# Nanobody design against a Roadblock/LAMTOR2 domain protein

The target was a Roadblock/LAMTOR2 domain-containing protein from Candidatus Thorarchaeota.

Target sequence: MVTYLHKSKIVNCGVDVKAQLNQRGLCMVISQEKLQGILSKLKSQEGVRGVVVTTLEGLPLSSDLDPETTENVAAIITSLVGKALDAVRELREGSLSFLTLDTTKGQINIAPEVNEGLILVVLKNNQ

Starting nanobody, numbered sequentially along the chain: QVQLVESGGGLVQAGGSLRLSCAASGRTSSIWYMGWFRQAPGKERDIVAAISRRGRATYYADSVKGRFTISRDNAKNTVYLQMNSLKPEDTAVYYCNASVAVGDGGGSYFSWGQGTQVTVSS

Predicted complex (target, then binder):
């Protein structure tokens, strides 16, 4: 089972064993290919205005938004996910898989990828 | 495009304190976060702490929680690592690091400082 210790490995250089020996100081090698596939699919959906990928701690790993907005989204959404994880645990409802916020501007779709130590955030406009 | 200059390393007795500084210059508006990694002889370079560009998010490795504090001075584009209650196992070369946005495609790259030695004697 992936622990949150593995999430610090991603911040540490995309730390799975395969990446560390080949890329000193580089993180995200294996996650980069998986992230690009996920990002490409998400960005192709109609109405998508931004995609942010962050660590569970709120450090941005990928974004097509400006740096200030990226930091705000990453920090705020990871805090929300932390509270949602606590709620699911305390209510004994298994594991959190997906979270959606419906707003007057559209939707914020949040996919925690716990085994990868990541949270994917998609901002969508109203149709 | 982003240059990082560390300072503040040195020799200290166990239980002592040091403060590391890292000044960033160049395209600093493209930085997503800055932090510190360390590498002891024969070991991998591991993250120690990180802070996002305005400090909204921080990270600490379990081995340093409660002893180390990362902070930033946005006016100086400088990040600090206050290291208290130092132990011999904290001995390493400490590298400042920044994650820098590429500007298209959503990607980033790491920029690194030259490293500063911290040695904790028992």
């Amino acid at each position: 089972m992936v622990t949150y210790l593995h999430k610090s490995k991603i911040v540490n250089c995309g730390v799975d064993v395969k990446a560390q020996l080949n890329q000193r100081g580089l993180c995200m090698v294996i996650s980069q290919e998986k992230l690009q596939g996920i990002l490409s699919k998400l960005k192709s959906q109609e109405g998508v205005r931004g995609v942010v990928v962050t660590t569970l701690e709120g450090l941005p790993l990928s974004s097509d938004l400006d740096p200030e907005t990226t930091e705000n989204v990453a920090a705020i959404i990871t805090s929300l996910v932390g509270k949602a994880l606590d709620a699911v645990r305390e209510l004994r409802e298994g594991s959190l898989s997906f979270l959606t916020l419906d707003t007057t501007k559209g939707q914020i779709n949040i996919a925690p990828e716990v085994n990868e130590g990541l949270i994917l955030v998609v901002l969508k406009n109203n149709q | 495009q982003v240059q990082l200059v560390e300072s503040g390393g040195g020799l200290v007795q166990a239980g002592g304190s040091l403060r590391l500084s890292c000044a960033a210059s160049g395209r600093t508006s493209s930085i997503w976060y800055m932090g510190w990694f360390r590498q002891a002889p024969g070991k991998e370079r591991d993250i120690v702490a990180a802070i996002s560009r305005r400090g909204r998010a921080t990270y600490y490795a379990d081995s340093v929680k409660g002893r180390f504090t990362i902070s930033r001075d946005n006016a100086k584009n400088t990040v600090y690592l206050q290291m208290n209650s130092l132990k011999p196992e904290d001995t390493a070369v400490y590298y400042c690091n920044a994650s820098v946005a590429v500007g298209d495609g959503g990607g980033s790259y790491f920029s690194w400082g030259q490293g500063t030695q911290v040695t904790v004697s028992s």

All structures and effects on binding were computed predictions, not measurements.

## Step 1: W32E, R53L, A57F, G106Y

Against the target, W32E, R53L, A57F and G106Y made for a far worse predicted binder. No reliable pose emerged. In the parent, CDR1's W32 had covered target P60 through S63, P67 and T70, while the backbone of CDR3's G106 had hydrogen-bonded to target S62 and S63. Losing the broad ring or crowding the glycine site could have hurt, but neither was isolated.

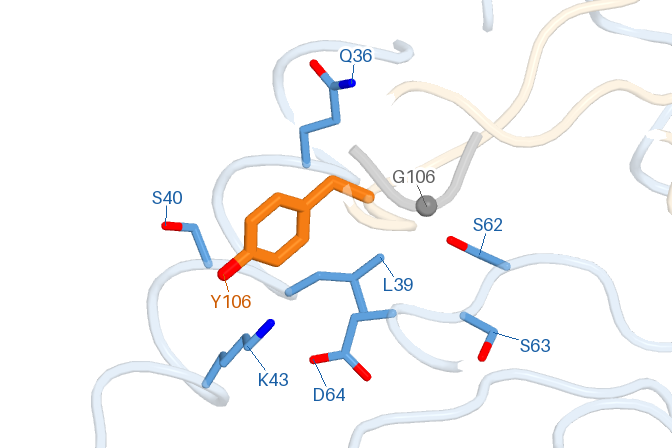
G106Y near target S62, S63 and D64, with the old side chain gray, the new one orange and target residues blue. These views use one predicted model apiece and draw its polar contacts as dashes; some don't hold up in repeat predictions, and the text doesn't count them.

## Step 2: S99Y

Once S99Y was introduced in CDR3, the nanobody became a much weaker predicted binder. The serine had made no lasting target contact, and the variant could not be placed with confidence, so contacts did not explain the drop.

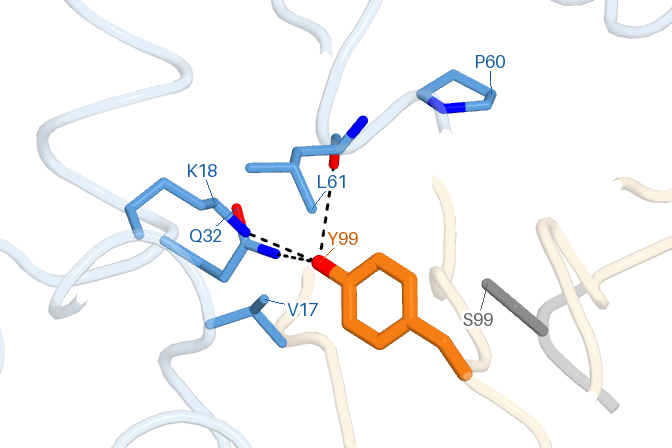
S99Y with target Q32, P60 and L61.

## Step 3: S52T

With S52T in CDR2, the nanobody was predicted to bind more strongly and became the parent. Threonine kept serine's hydrogen bond and packing with target E71. The pose shifted, taking binder W32 and R53 away from target P67 and loosening R53 from E71. No added contact explained the gain, though the branched side chain may have steadied the loop.

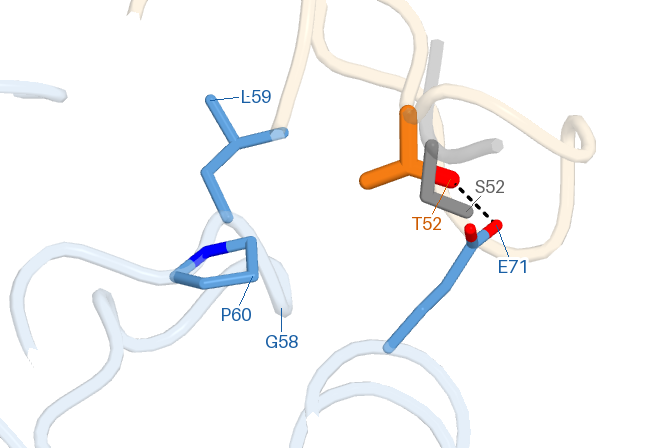
S52T with target L59, P60 and E71.

## Step 4: S29K, Y33S, Y59K, F110R

Note on S29K, Y33S, Y59K and F110R: predicted binding fell sharply. Binder K59 formed a salt bridge with target E57, but Y33S gave up CDR1's packing on target L59 and P60, and binder G106 lost its hydrogen bonds as the pose moved. These losses probably outweighed the new charge pair.

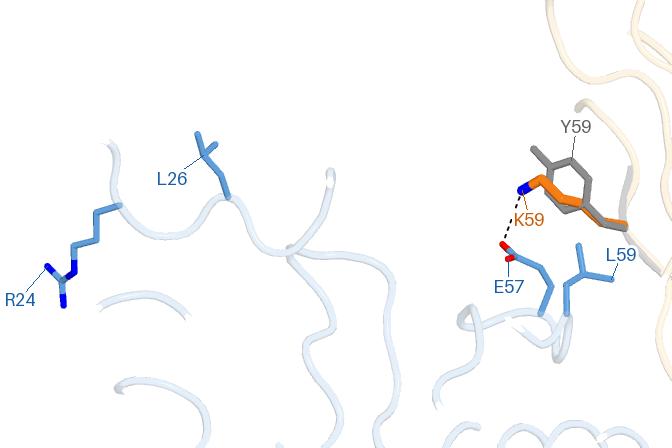
Y59K with target E57 and L59.

## Step 5: W32K, S111D

Against the target, W32K and S111D made for a far worse binder in the model. No dependable pose remained. Binder S111 had lain outside the interface, so the likelier cause was trading the broad tryptophan ring for a flexible, charged chain.

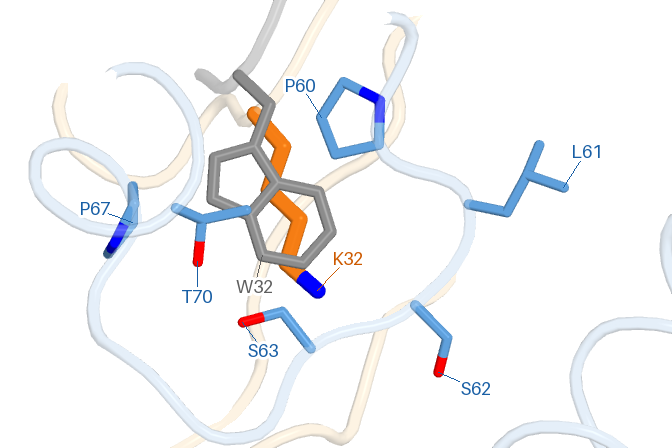
W32K with target P60, L61, S62, S63 and T70.

## Step 6: S99Y

Once S99Y was introduced, now alongside T52, the nanobody became a weaker predicted binder. Where serine had only grazed target P60, tyrosine packed against target L61 and hydrogen-bonded to its backbone. Binder S108 also reached target Q32. However, the shifted pose broke binder G106's bonds to target S62 and S63, suggesting that CDR3 had paid for its new contacts with old ones.

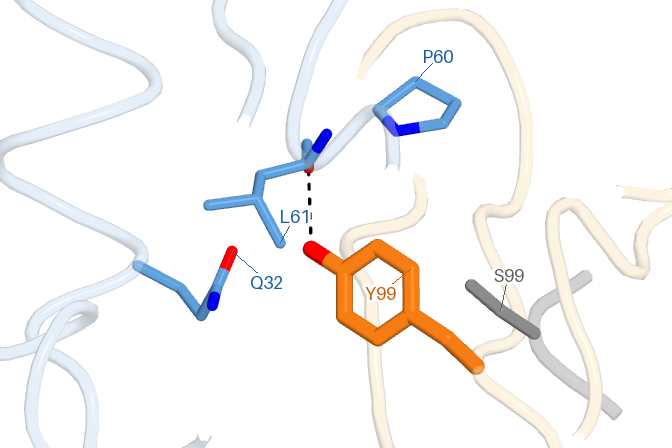
S99Y with target Q32, P60 and L61.

## Step 7: W32M

With W32M, the nanobody was predicted to bind far less strongly. Methionine touched target P67 and T70 but left the P60 to S63 stretch uncovered, and binder G106 again lost its bonds. This single change suggested that hydrophobicity was not enough and that the site needed a flat ring.

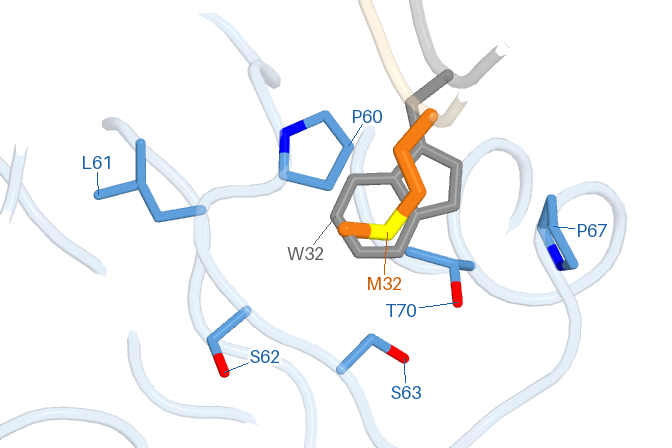
W32M with target P60, S63, P67 and T70.

## Step 8: R53K, A57H, Y109I, F110M

Note on R53K, A57H, Y109I and F110M: predicted binding dropped steeply. The complex had no trustworthy pose. Of the replaced residues, only CDR2's A57 had packed firmly, against target G58. Histidine may have been too bulky there, though the changes could not be separated.

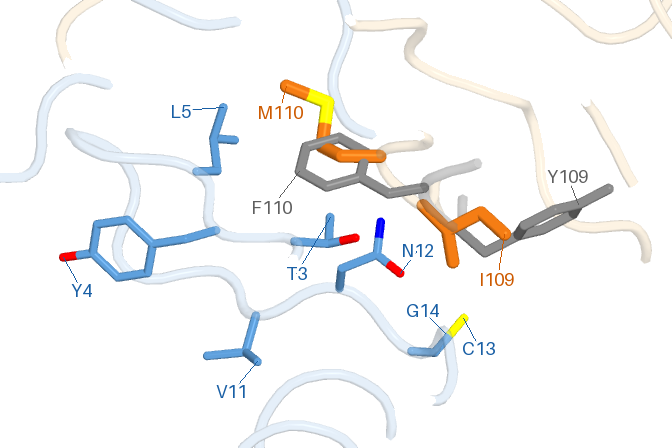
F110M and Y109I with target Y4, L5, V11 and N12.

## Step 9: T52P

Against the target, T52P made for a far worse predicted binder. The pose became uncertain. Proline removed the hydroxyl that could bond to target E71 and restricted the backbone, either of which might have unsettled CDR2.

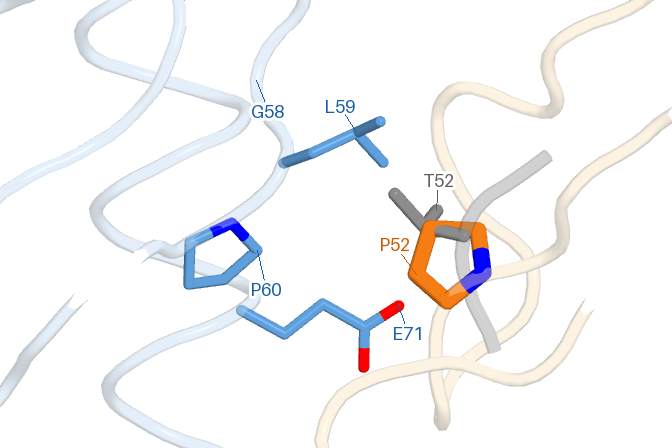
T52P with target L59, P60 and E71.

## Step 10: G105A, F110D

Once G105A and F110D were introduced in CDR3, the nanobody became a tighter predicted binder and the new parent. A105 brushed target L39 as well as Q36, while position 110 still made no lasting contact. The pose adjusted and binder W32 regained target P67. An effect on loop shape was plausible, but neither change could be credited alone.

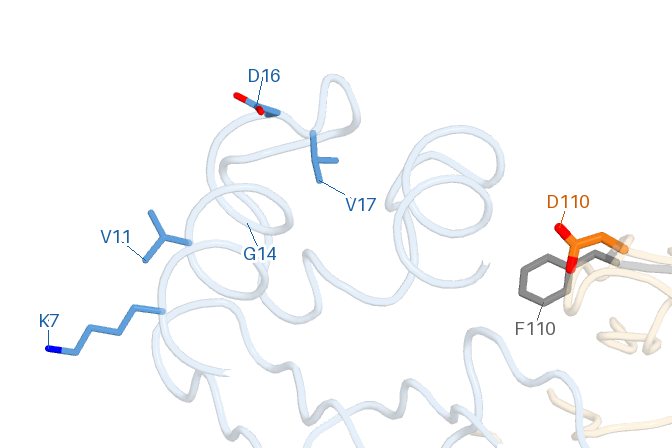
F110D with target K7, V11, D16 and V17.

## Step 11: S30P, Y33L, R53D, Y59K

With S30P, Y33L, R53D and Y59K, the nanobody was predicted to bind much less strongly. Contacts did not explain this: binder P30 settled against target P67, L33 kept tyrosine's partners, and K59 paired with target E57. Binder D53 kept the backbone bond to target E71, but placing an acid near that glutamate may have been costly.

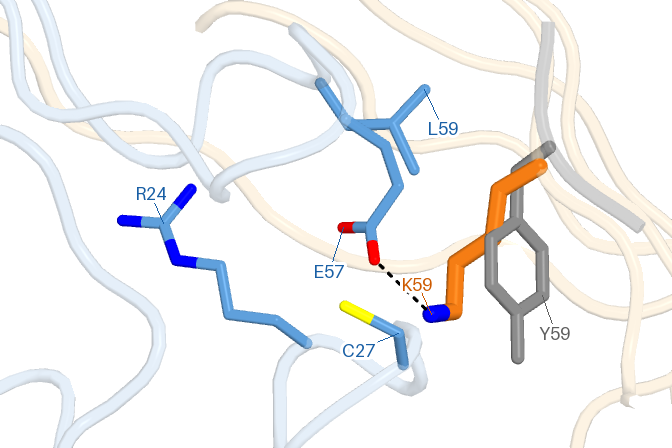
Y59K with target R24, E57 and L59.

## Step 12: W32F, S99Y

Note on W32F and S99Y: predicted binding went down. The smaller ring at binder position 32 held target P60, S63 and T70 but released L61, S62 and P67. Binder Y99 engaged target L61 and hydrogen-bonded to target Q32, while binder G106 lost its bond to S63. The tyrosine's gains apparently did not cover the losses.

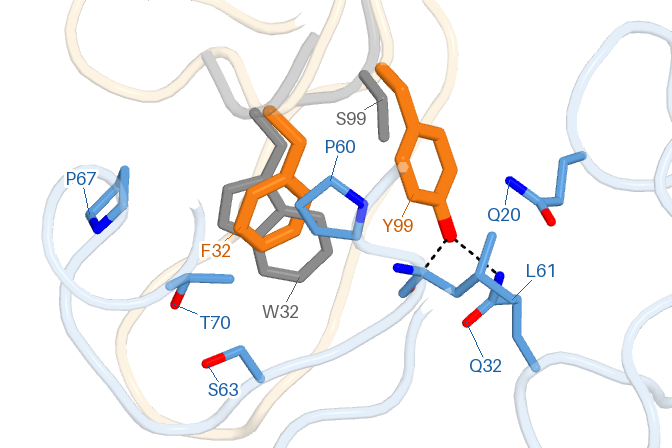
W32F and S99Y with target Q32, P60, L61 and T70.

## Step 13: W32F, Y33F, R56L, S99Y

Against the target, W32F, Y33F, R56L and S99Y made for a better predicted binder, which became the parent. Only Y33F and R56L distinguished it from step 12, so one or both made the difference.

Binder F33 kept its packing on target L59 and P60, a nonpolar patch suited to a ring without a hydroxyl. In CDR2, L56 gave up arginine's hydrogen bond to target N72 and its contact with I76, but lay against helix residues E71, N72 and A75 and kept the backbone bond to E71. Binder Y99 again engaged target Q32 and L61. In the shifted pose, binder T52 reached target L59 and binder S108 bonded to L61's backbone, although G106 lost S63.

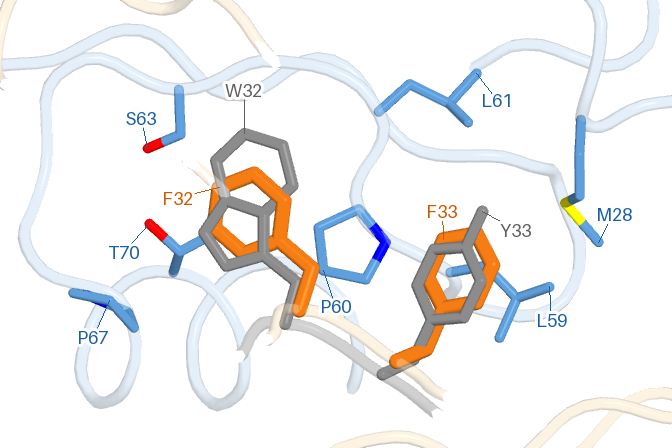
W32F and Y33F with target L59, P60, L61 and T70.

## Step 14: T52I

Once T52I was introduced, the nanobody became a far weaker predicted binder. No convincing pose was found. Isoleucine kept threonine's branching but added bulk and lacked the hydroxyl, pointing to a need for a small hydrogen-bond donor beside target E71.

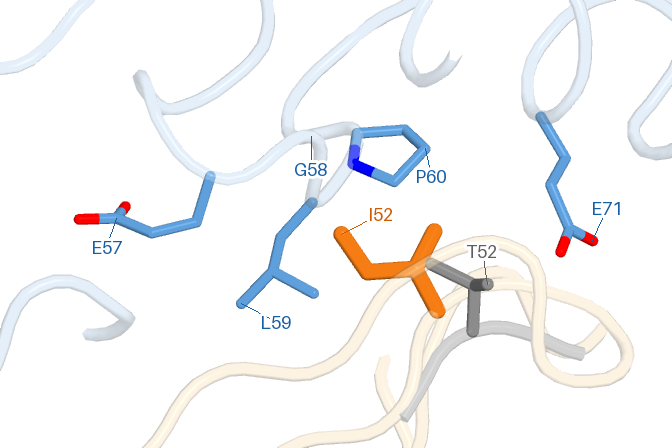
T52I laid onto the parent's pose, with target L59, P60 and E71.

## Step 15: F32N, R53K, A57Y, D104R

With F32N, R53K, A57Y and D104R, the nanobody was predicted to bind far less strongly. Its placement was unresolved. Binder R53 and D104 had been peripheral, so suspicion fell on removing the ring from target P60 and T70, or on crowding target G58 with tyrosine.

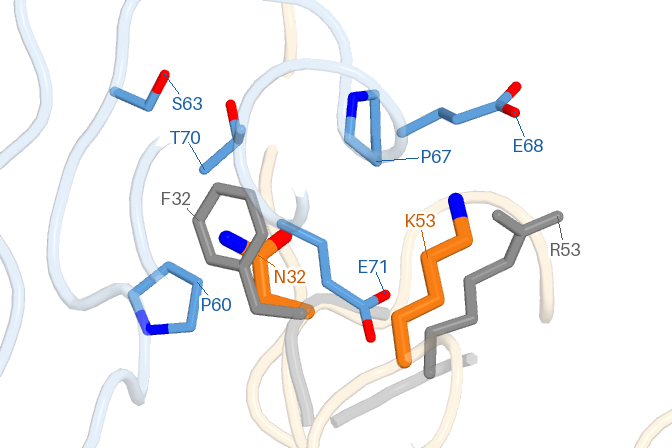
F32N and R53K laid onto the parent's pose, with target P60, E68, T70 and E71.

## Step 16: F33Y, T52S, L56R, A105G

Note on F33Y, T52S, L56R and A105G, all reversions to starting residues: predicted binding fell sharply. Binder Y33 spread onto target M28 and L61, but S52 and R56 only skimmed target E71, binder G55 lost its bond there, and binder F32 left target P60. The weakened hold of CDR2 on the helix was a likely cause.

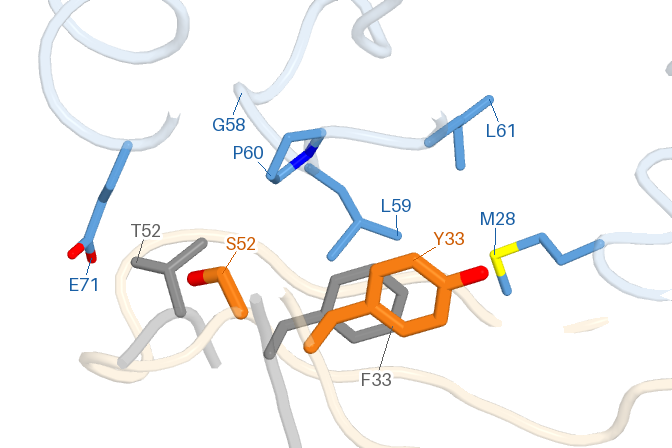
F33Y and T52S with target M28, L59, P60, L61 and E71.

## Final design

The best design came from step 13 and carried W32F, Y33F, S52T, R56L, S99Y, G105A and F110D. It was predicted to bind far better than the start, with a confidently modelled interface.

Final sequence: QVQLVESGGGLVQAGGSLRLSCAASGRTSSIFFMGWFRQAPGKERDIVAAITRRGLATYYADSVKGRFTISRDNAKNTVYLQMNSLKPEDTAVYYCNAYVAVGDAGGSYDSWGQGTQVTVSS

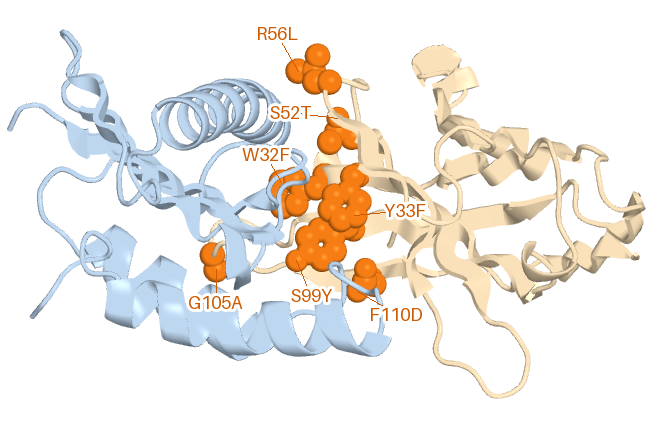
The final complex, with the target pale blue, the binder pale orange and side chains differing from the start as orange spheres.

## What the predictions favored

The predictions favored a CDR2 wrapped around target E71. Binder T52 supplied a small hydroxyl-bearing side chain, positions 54 to 56 supplied backbone hydrogen bonds, and R54, never varied, formed salt bridges with target E68 and E71. The best design placed nonpolar L56 against target N72 and A75.

They also favored aromatic rings at binder positions 32 and 33, covering target L59, P60 and T70. In CDR3, Y99 and S108 engaged target Q32 and L61 while G106 held S62. Y99 appeared in an improved design only alongside F32, F33 and L56, and lowered predicted binding when added alone. Likewise, A105 and D110 were supported only as a pair.

The clearest changes to avoid were proline or isoleucine at binder position 52 and methionine at 32. Polar or charged residues at 32, non-aromatic residues at 33, bulky residues at 57 and lysine at 59 also accompanied large predicted losses, though always with other changes.